Antibody substitutions against ribonuclease HI

The target was ribonuclease HI, whose residues carry no prefix here: MTYLIANTDAACRGNPGESAIGILIRTSTGQVVKTVSRAIGRMTNNQAEYHAIISALEEASKLGAEELTLIADSELAVKQLTGRYRVKNPGLEPLYAKVKILESKFKKVTYRHVPRERNSDADGLANKAFKS

The starting antibody Fv, with its heavy (H:) and light (L:) chains each numbered sequentially, was: VH: EVQLVESGGGLVQPGGSLRLSCAASGFTLSSYYMSWVRQAPGKGLEWVSLIGLGGSTYYADSVKGRFIISRDNSKNTLYLQMNSLRAEDTAVYYCARNGVFDPLIVWGQGTTVTVSS VL: DIQLTQSPSFLSASVGDRVTITCRASQGDDFFAAWYQQKPGKAPKLLIYGADRLHSGVPSRFSGSGSGTEFKLTISSLQPEDFATYYCQQDYSYSSRTFGQGTRLEIK

Predicted structure:
């Protein structure tokens, strides 16, 4: 797989609270190649969003992607990962560092923000993990 | 071979109803976002409606409350139920398969709807 | 709502010319920009998605670029089959999906 696109979202029952992630990975033609729906334990909303991004990078790397576009409805995470916001929170710094290490496995990683309505499938995958 | 074939167009009076069908072959319709796009005679393209993977539906303001997009996965067919039709709904209607980021990658050949007295 | 304005609306050019069509959106991200070609009586065909990514099977003389809310389609050396109407699309939100008004490209 040369180019993949991942939608990521997290769901939390409280902030902090029990959290889950949802990931949808597709080719440019819209073919679904991977989904992830997984509970990840208790953490803050922002920590859960970073874990979704980390898992998407790991899964895309396993699929052999050279280039990845990562789509999230977390404006904060996208702005931090694109260098528009500084990461000062001690709870997020290790996760941010891990994302930057994982980026090195790709020729290019691009982060994009979308409105929540365009991320509803990833949200559905995250919430599905609470029901199992 | 991936194909989309629209049908169900025709002449209808203002206030009437019509249901368009879009038969998909070569792929599983429910695995993709699908759209309806229309083009009035001599005019540009106008997006009409979209249905997502989980069944969420979206509409242009000009048709909201009057048109209903749906699909029947057992028939691999997309539908557009058009109610309370108006003269300005006169157009060629295309169904299209969305790619990621919603570019319209696969298009049907269109079916013509004429709303006239 | 996102408003899309293409310029020019009409362009007359010769085979071999380099042409550029510009699309300006009121808001949104150039990453969601796409370009389509349509010939009379035919369905549109996708050319460019993600502002600058060439759809499979599209000739390499087509290219796209974008910067925030402005994005461009360039044809580096016009061929006879390129005379058509071109539409941009920017659909940052499903509820705000629009096409540009179109650019008709005709032979000089």
């Amino acid at each position: 797989m040369t180019y993949l696109i991942a939608n990521t979202d997290a769901a939390c029952r409280g902030n902090p609270g029990e959290s889950a992630i949802g990931i949808l990975i597709r080719t440019s033609t819209g073919q679904v190649v991977k989904t992830v729906s997984r509970a990840i334990g208790r953490m803050t909303n922002n920590q859960a969003e970073y874990h979704a991004i980390i898992s998407a990078l790991e899964e895309a790397s396993k699929l052999g992607a050279e280039e990845l576009t990562l789509i999230a409805d977390s404006e904060l995470a996208v702005k931090q990962l694109t260098g528009r916001y500084r990461v000062k929170n001690p709870g997020l710094e290790p996760l941010y560092a891990k994302v930057k290490i994982l980026e090195s496995k790709f020729k290019k990683v691009t982060y994009r923000h979308v409105p929540r309505e365009r991320n509803s499938d990833a949200d559905g995958l995250a919430n599905k993990a609470f029901k199992s | 071979e991936v194909q989309l074939v629209e049908s169900g167009g025709g002449l209808v009076q203002p206030g009437g109803s019509l249901r368009l069908s879009c038969a998909a072959s070569g792929f599983t319709l429910s695995s993709y976002y699908m759209s309806w796009v229309r083009q009035a005679p001599g005019k540009g393209l106008e997006w009409v409606s979209l249905i997502g993977l989980g069944g969420s539906t979206y509409y242009a303001d000009s048709v909201k409350g009057r048109f209903i997009i749906s699909r029947d996965n057992s028939k691999n067919t997309l539908y557009l139920q058009m109610n309370s039709l108006r003269a300005e709904d006169t157009a060629v209607y295309y169904c299209a398969r969305n790619g990621v980021f919603d570019p319209l990658i696969v298009w049907g050949q269109g079916t013509t709807v004429t709303v006239s007295s | 709502d996102i408003q899309l304005t293409q310029s020019p609306s009409f362009l007359s050019a010769s085979v071999g010319d380099r042409v550029t069509i510009t699309c300006r959106a009121s808001q949104g991200d150039d990453f969601f920009a796409a370009w389509y070609q349509q010939k009379p009586g035919k369905a549109p065909k996708l050319l460019i998605y993600g502002a600058d990514r060439l759809h499979s099977g599209v000739p390499s003389r087509f290219s796209g670029s974008g910067s925030g809310t402005e994005f461009k389609l360039t044809i580096s050396s016009l061929q006879p089959e390129d005379f058509a109407t071109y539409y941009c699309q920017q659909d940052y939100s499903y509820s705000s999906r629009t096409f540009g008004q179109g650019t008709r490209l005709e032979i000089k």

All structures, and every verdict on whether binding went up, went down or held steady, came from computation rather than measurement.

1. We begin with H:Y32->V + L:R53->F, for which predicted affinity fell sharply. In the starting design, H:Y32 lay against the target loop at G30 and Q31, while L:R53 hydrogen-bonded to Y3 and formed a salt bridge with E67. Valine has less reach than tyrosine, and phenylalanine cannot pair with a carboxylate. Either loss could have mattered, but the candidate could not be placed reliably on the target.

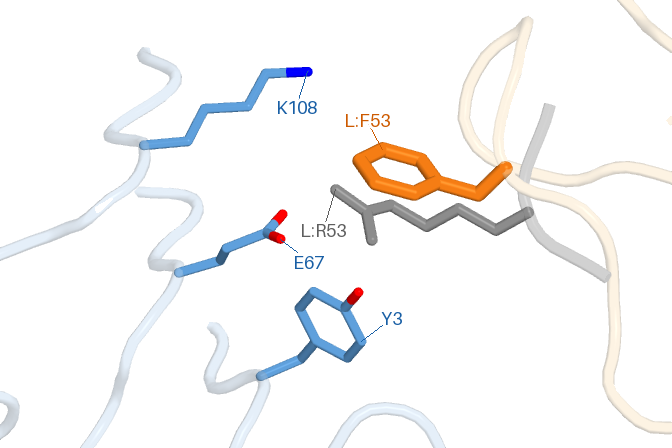
L:R53->F beside target Y3, E67 and K108, with the old side chain gray, the new one orange and the target's residues blue. In every panel, a dashed line is a polar contact in that particular model; some don't hold up in repeat predictions, and the text doesn't count them.

2. With H:S31->D + H:Y58->S, predicted affinity fell. H:S31 had only grazed G30 and V32, but H:Y58 had rested on E117 and hydrogen-bonded to its backbone. A serine would probably be too short to do that, although the modelled complex was too uncertain to show it.

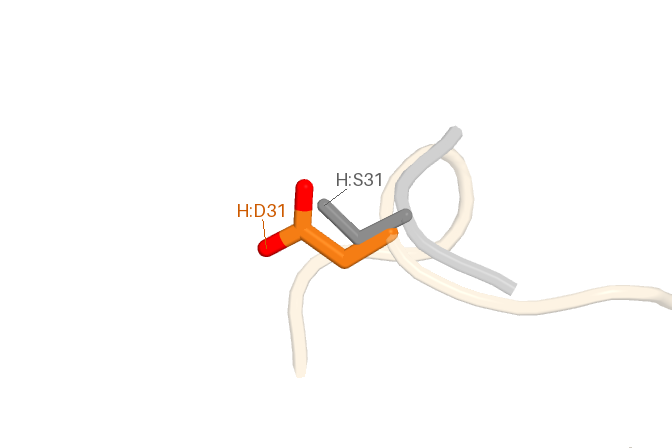
H:S31->D, with no target residue near enough to be drawn.

3. The pair H:V100->Y + L:D29->W lowered predicted affinity. H:V100, in CDR-H3, had nestled against I5 and R26, and L:D29 had made a salt bridge with R112. Tyrosine may have crowded the first site, and tryptophan removed the charge from the second. No dependable binding geometry emerged to test either idea.

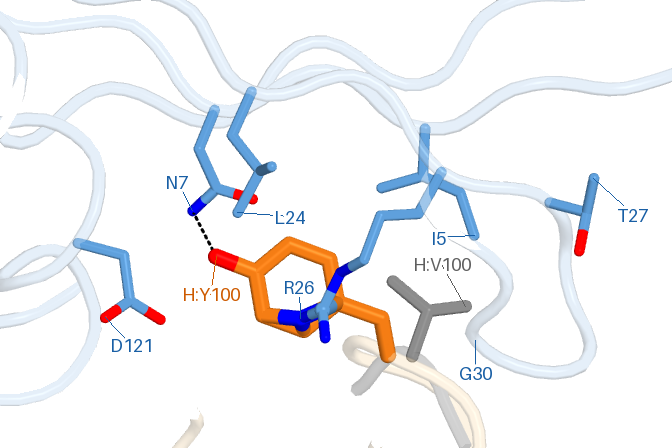
H:V100->Y among target I5, N7, L24, R26, T27, G30 and D121.

4. Next came H:S31->P + L:Y92->R, and predicted affinity dropped steeply. L:Y92 had covered V114 and P115 and hydrogen-bonded to H113. Arginine would replace that ring with a positive charge near R118, while proline would constrain the backbone of CDR-H1. Both are plausible costs, but the new contacts could not be established.

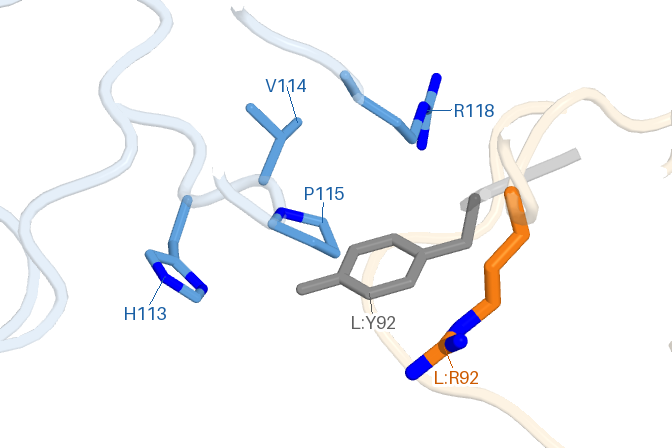
L:Y92->R near target H113, V114, P115 and R118.

5. For H:Y32->L + L:S95->L, predicted affinity fell, and the starting design remained the running best. The candidate gave up the aromatic ring against G30 and Q31 and enlarged a serine that had just brushed E117. Its position on the target was unresolved. Replacing H:Y32 had now accompanied a fall twice, though never as a lone substitution.

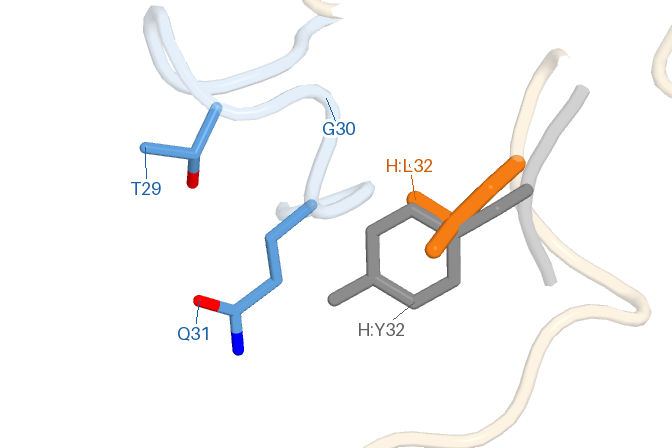
H:Y32->L beside target T29, G30 and Q31.

6. With H:V100->A, predicted affinity rose, and this candidate became the running best. Alanine kept valine's contacts with I5 and R26 and its backbone-to-backbone hydrogen bond with S28, and it added a backbone hydrogen bond to R26. Nearby, H:F101 reached Y3. Here we can credit a single substitution: the smaller side chain probably let the loop settle closer, which would also fit the earlier result with tyrosine.

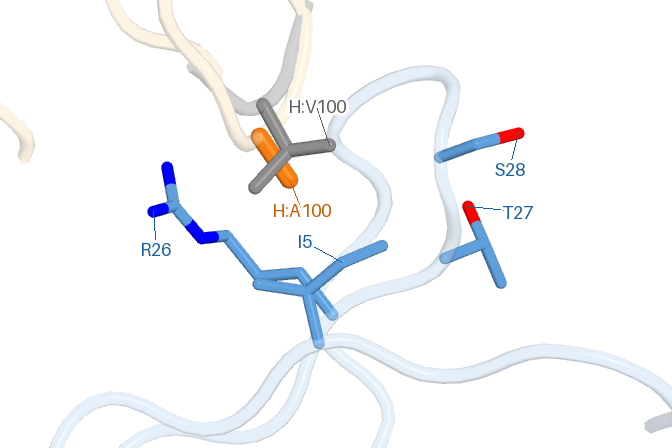
H:V100->A with target I5, R26, T27 and S28.

7. Predicted affinity fell with H:R97->K + L:Y49->K. Position H:97 stayed at the margin of T29, but the framework residue L:Y49, which had leaned on S28, became a lysine that scarcely reached it. H:A100 lost its hydrogen bond to R26, and H:F101 moved from Y3 and I5 toward R112 and V114. The pair seems to have unsettled CDR-H3.

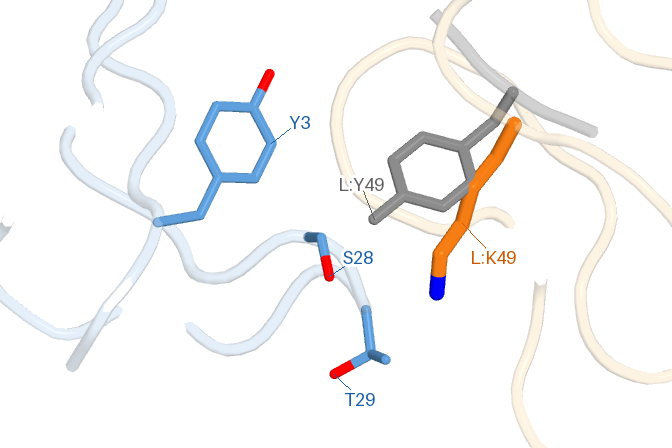
L:Y49->K near target Y3, S28 and T29.

8. The candidate H:S31->N + L:D91->S raised predicted affinity and took over as the running best. H:N31 was as peripheral as the serine had been. L:S91 kept a backbone hydrogen bond to R118 but gave up the bonds that the aspartate had made to R112 in the previous running best, including a salt bridge. Meanwhile, L:D29 and L:D30 each formed a salt bridge with R112, and L:F31 gained contact with T69. The arginine may have been better served by these CDR-L1 acids, though neither substitution was tested alone.

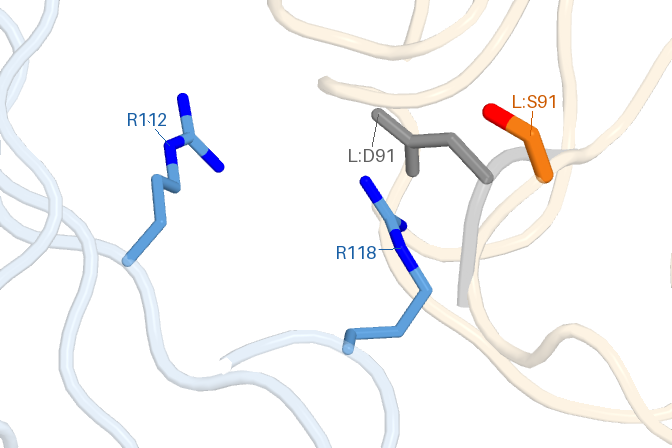
L:D91->S with target R112 and R118.

9. Under L:F32->V + L:S91->R, predicted affinity fell a long way. L:F32 had lain across V114 and R118, whereas valine only skimmed R112. L:R91 retained the backbone hydrogen bond to R118, but both CDR-L1 salt bridges to R112 disappeared. Removing an aromatic surface while adding positive charge near two target arginines probably suited this patch poorly.

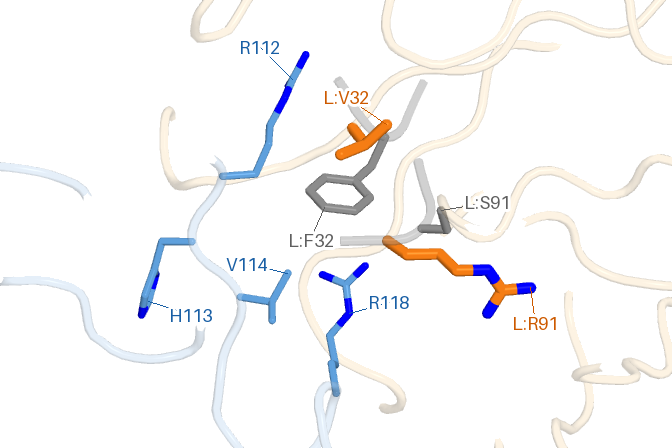
L:F32->V + L:S91->R with target R112, H113, V114 and R118.

10. H:G99->Y + L:S93->Y produced a large fall in predicted affinity. The glycine had sat lightly beside R26 and the loop from S28 to G30. Tyrosine pressed against S28 and T29, but its neighbour H:A100 lost the backbone pairing with S28. In the light chain, L:Y93 met P115 at the price of the serine's hydrogen bond to E117. The added bulk apparently did not repay the lost hydrogen bonds.

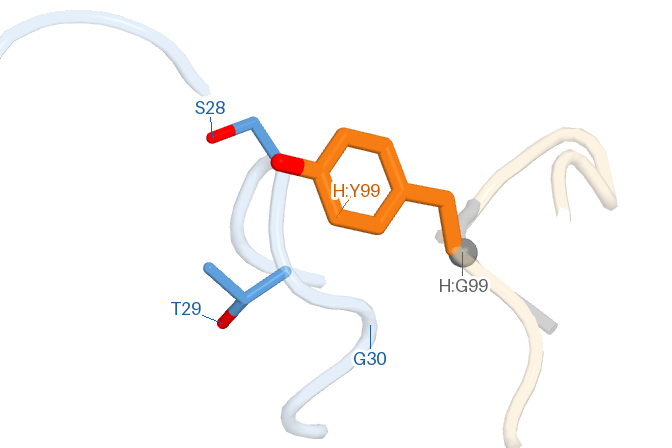
H:G99->Y beside target S28, T29 and G30.

11. When we turn to H:Y33->T + L:R53->S, predicted affinity fell heavily. H:Y33 had both lain against D121 and hydrogen-bonded to it, while threonine made only glancing contact. L:S53 had no lasting contact with the target, giving up arginine's hold on Y3 and its salt bridge with E67. Both replacements still offered a hydroxyl, but evidently lacked the reach.

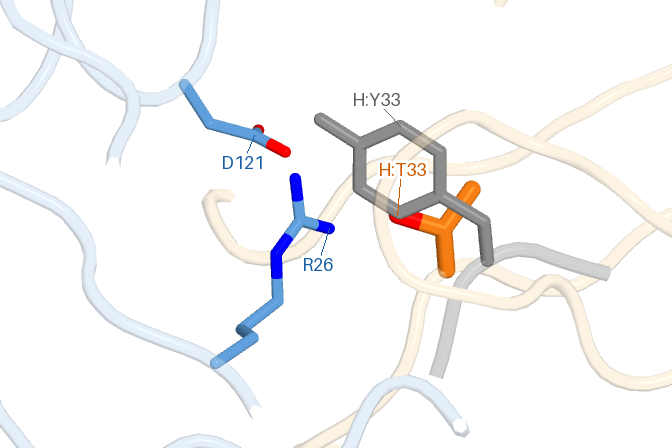
H:Y33->T with target R26 and D121.

12. Predicted affinity rose with H:G54->L + L:D30->S, giving a new running best. H:L54 preserved glycine's backbone hydrogen bond to D121 and laid its side chain along the helix at D121, G124 and L125. H:N31 gained a backbone pairing with V32, and H:Y33 reached L24 and R26. Since L:S30 lost a salt bridge to R112, the leucine's new hydrophobic contact is the likelier source of the gain, although the two were not separated.

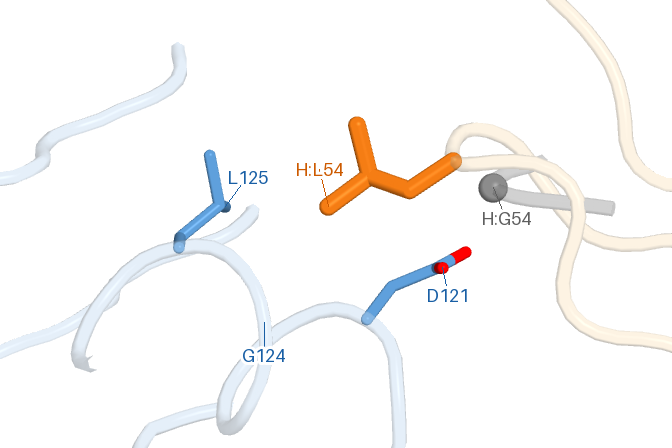
H:G54->L with target D121, G124 and L125.

13. For H:G99->A + L:F31->D, predicted affinity dropped markedly. L:D31 made a salt bridge with R112 but no longer covered T69 as the ring had. H:A99 met T29, while the recent gains at H:N31 and H:Y33 vanished. Even a methyl group may be too much at H:99, or the missing ring may account for the fall. Either way, a new salt bridge did not rescue the candidate.

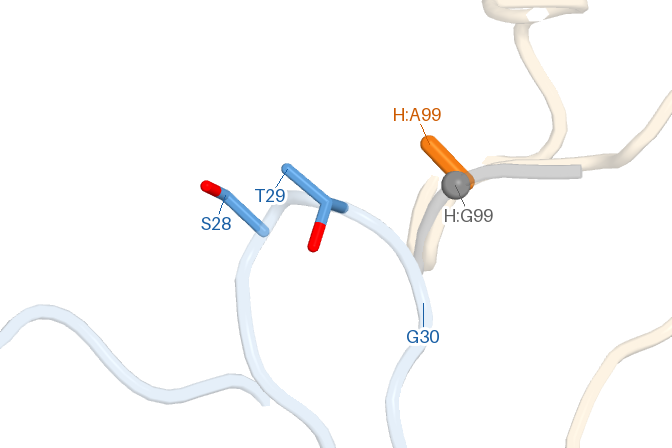
H:G99->A beside target S28, T29 and G30.

14. L:S30->D + L:R97->L increased predicted affinity, and the pair was carried into the running best. The restored L:D30 only brushed R112, and L:97 had no persistent target contact before or after, so direct contacts explain little. Elsewhere, L:S91 added a hydrogen bond to R118 and L:Y94 regained E117, while H:N31 lost its pairing with V32. Both substitutions made the light chain more negative, which may have suited a surface bearing R112 and R118.

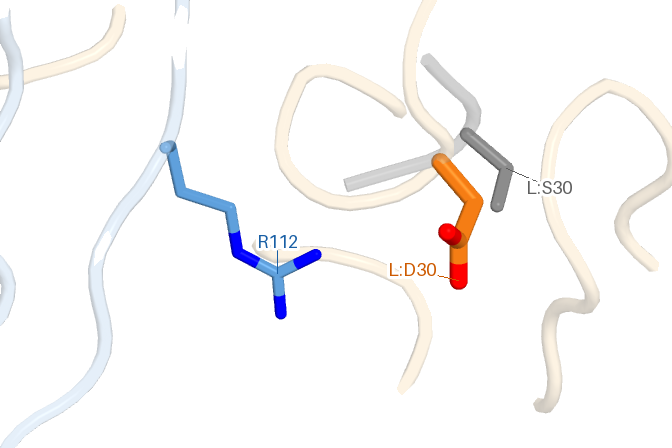
L:S30->D near target R112.

15. With H:S56->K + L:F31->I, predicted affinity fell sharply. H:56 remained on the fringe, near S120. L:I31 made a backbone hydrogen bond to R112 but lost the ring's side-chain contacts with T69 and R112, and L:D29 lost its salt bridge to that arginine. The contacts pointed toward the light-chain substitution, but this pair could not settle the question.

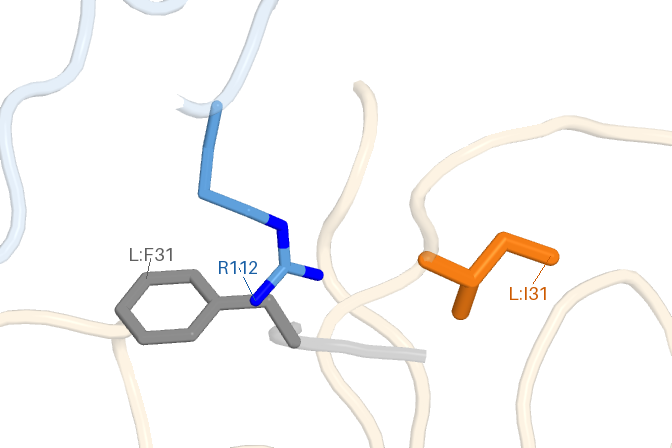
L:F31->I near target R112, with the old binder overlaid on the new pose.

16. On its own, L:F31->I also brought a large fall in predicted affinity, so the lysine was not needed for such a loss. Isoleucine hardly reached R112, the L:D29 salt bridge broke again, and H:F101 lost its backbone hydrogen bond to R118. Hydrophobicity alone was therefore not enough. A flat ring probably supports R112 in a way that isoleucine cannot, and that aspartate could not either.

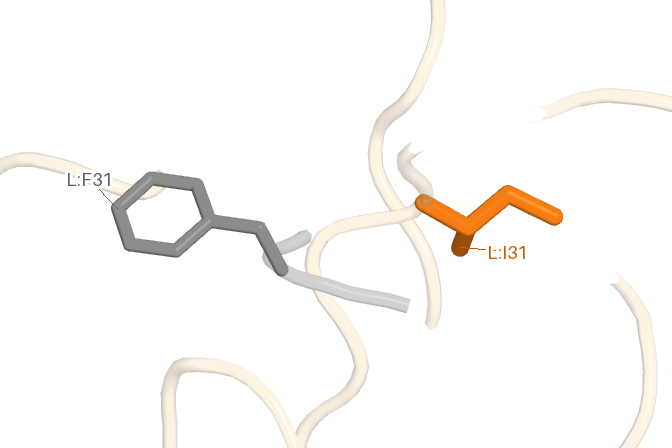
L:F31->I with the old binder overlaid on the new pose and no target residue close enough to draw.

The overall best was candidate 14, with a confidently modelled interface and a predicted affinity far above that of the start. It carried H:S31->N + H:G54->L + H:V100->A + L:D91->S + L:R97->L, with L:D30 back as it began: VH: EVQLVESGGGLVQPGGSLRLSCAASGFTLSNYYMSWVRQAPGKGLEWVSLIGLLGSTYYADSVKGRFIISRDNSKNTLYLQMNSLRAEDTAVYYCARNGAFDPLIVWGQGTTVTVSS VL: DIQLTQSPSFLSASVGDRVTITCRASQGDDFFAAWYQQKPGKAPKLLIYGADRLHSGVPSRFSGSGSGTEFKLTISSLQPEDFATYYCQQSYSYSSLTFGQGTRLEIK

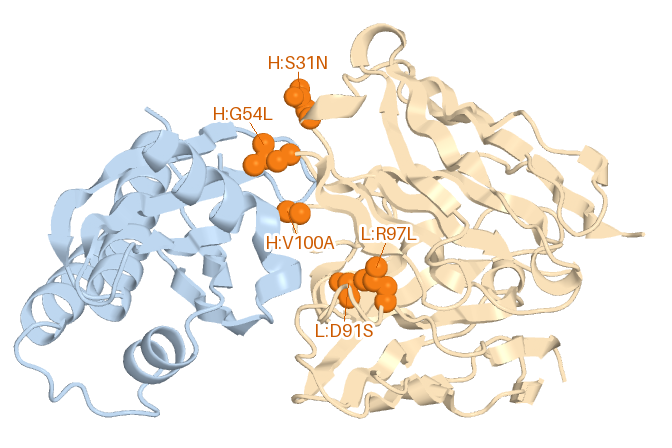
The whole final complex, with the target pale blue, the binder pale orange and the side chains that differ from the start as orange spheres.

So what does this target want? Against I5, R26 and S28, the predictions favor a compact CDR-H3, with alanine at H:100 letting the backbone make the hydrogen bonds, probably glycine at H:99, and H:F101 resting on I5. Along the helix, they favor H:Y33 bonding to D121, hydrophobic H:L54 over G124 and L125, and H:Y58 and L:S93 bonding to E117.

Around R112 and R118, the predictions favor aromatic rings backed by acids: L:F31 and L:F32 supply the flat surfaces, L:D29 and H:D102 the salt bridges, and a small polar residue suffices at L:91. At the edges, they favor keeping L:Y92 over V114 and P115, H:Y32 against G30 and Q31, and a long, positive L:R53 for Y3 and E67.

The changes to avoid, on these predictions, are replacing contacting aromatics, adding bulk at H:99 or H:100, and bringing positive charge toward the target's arginines. The firmest evidence concerns H:A100 and L:F31, the only positions changed alone; the other preferences are inferred from paired substitutions and modelled contacts.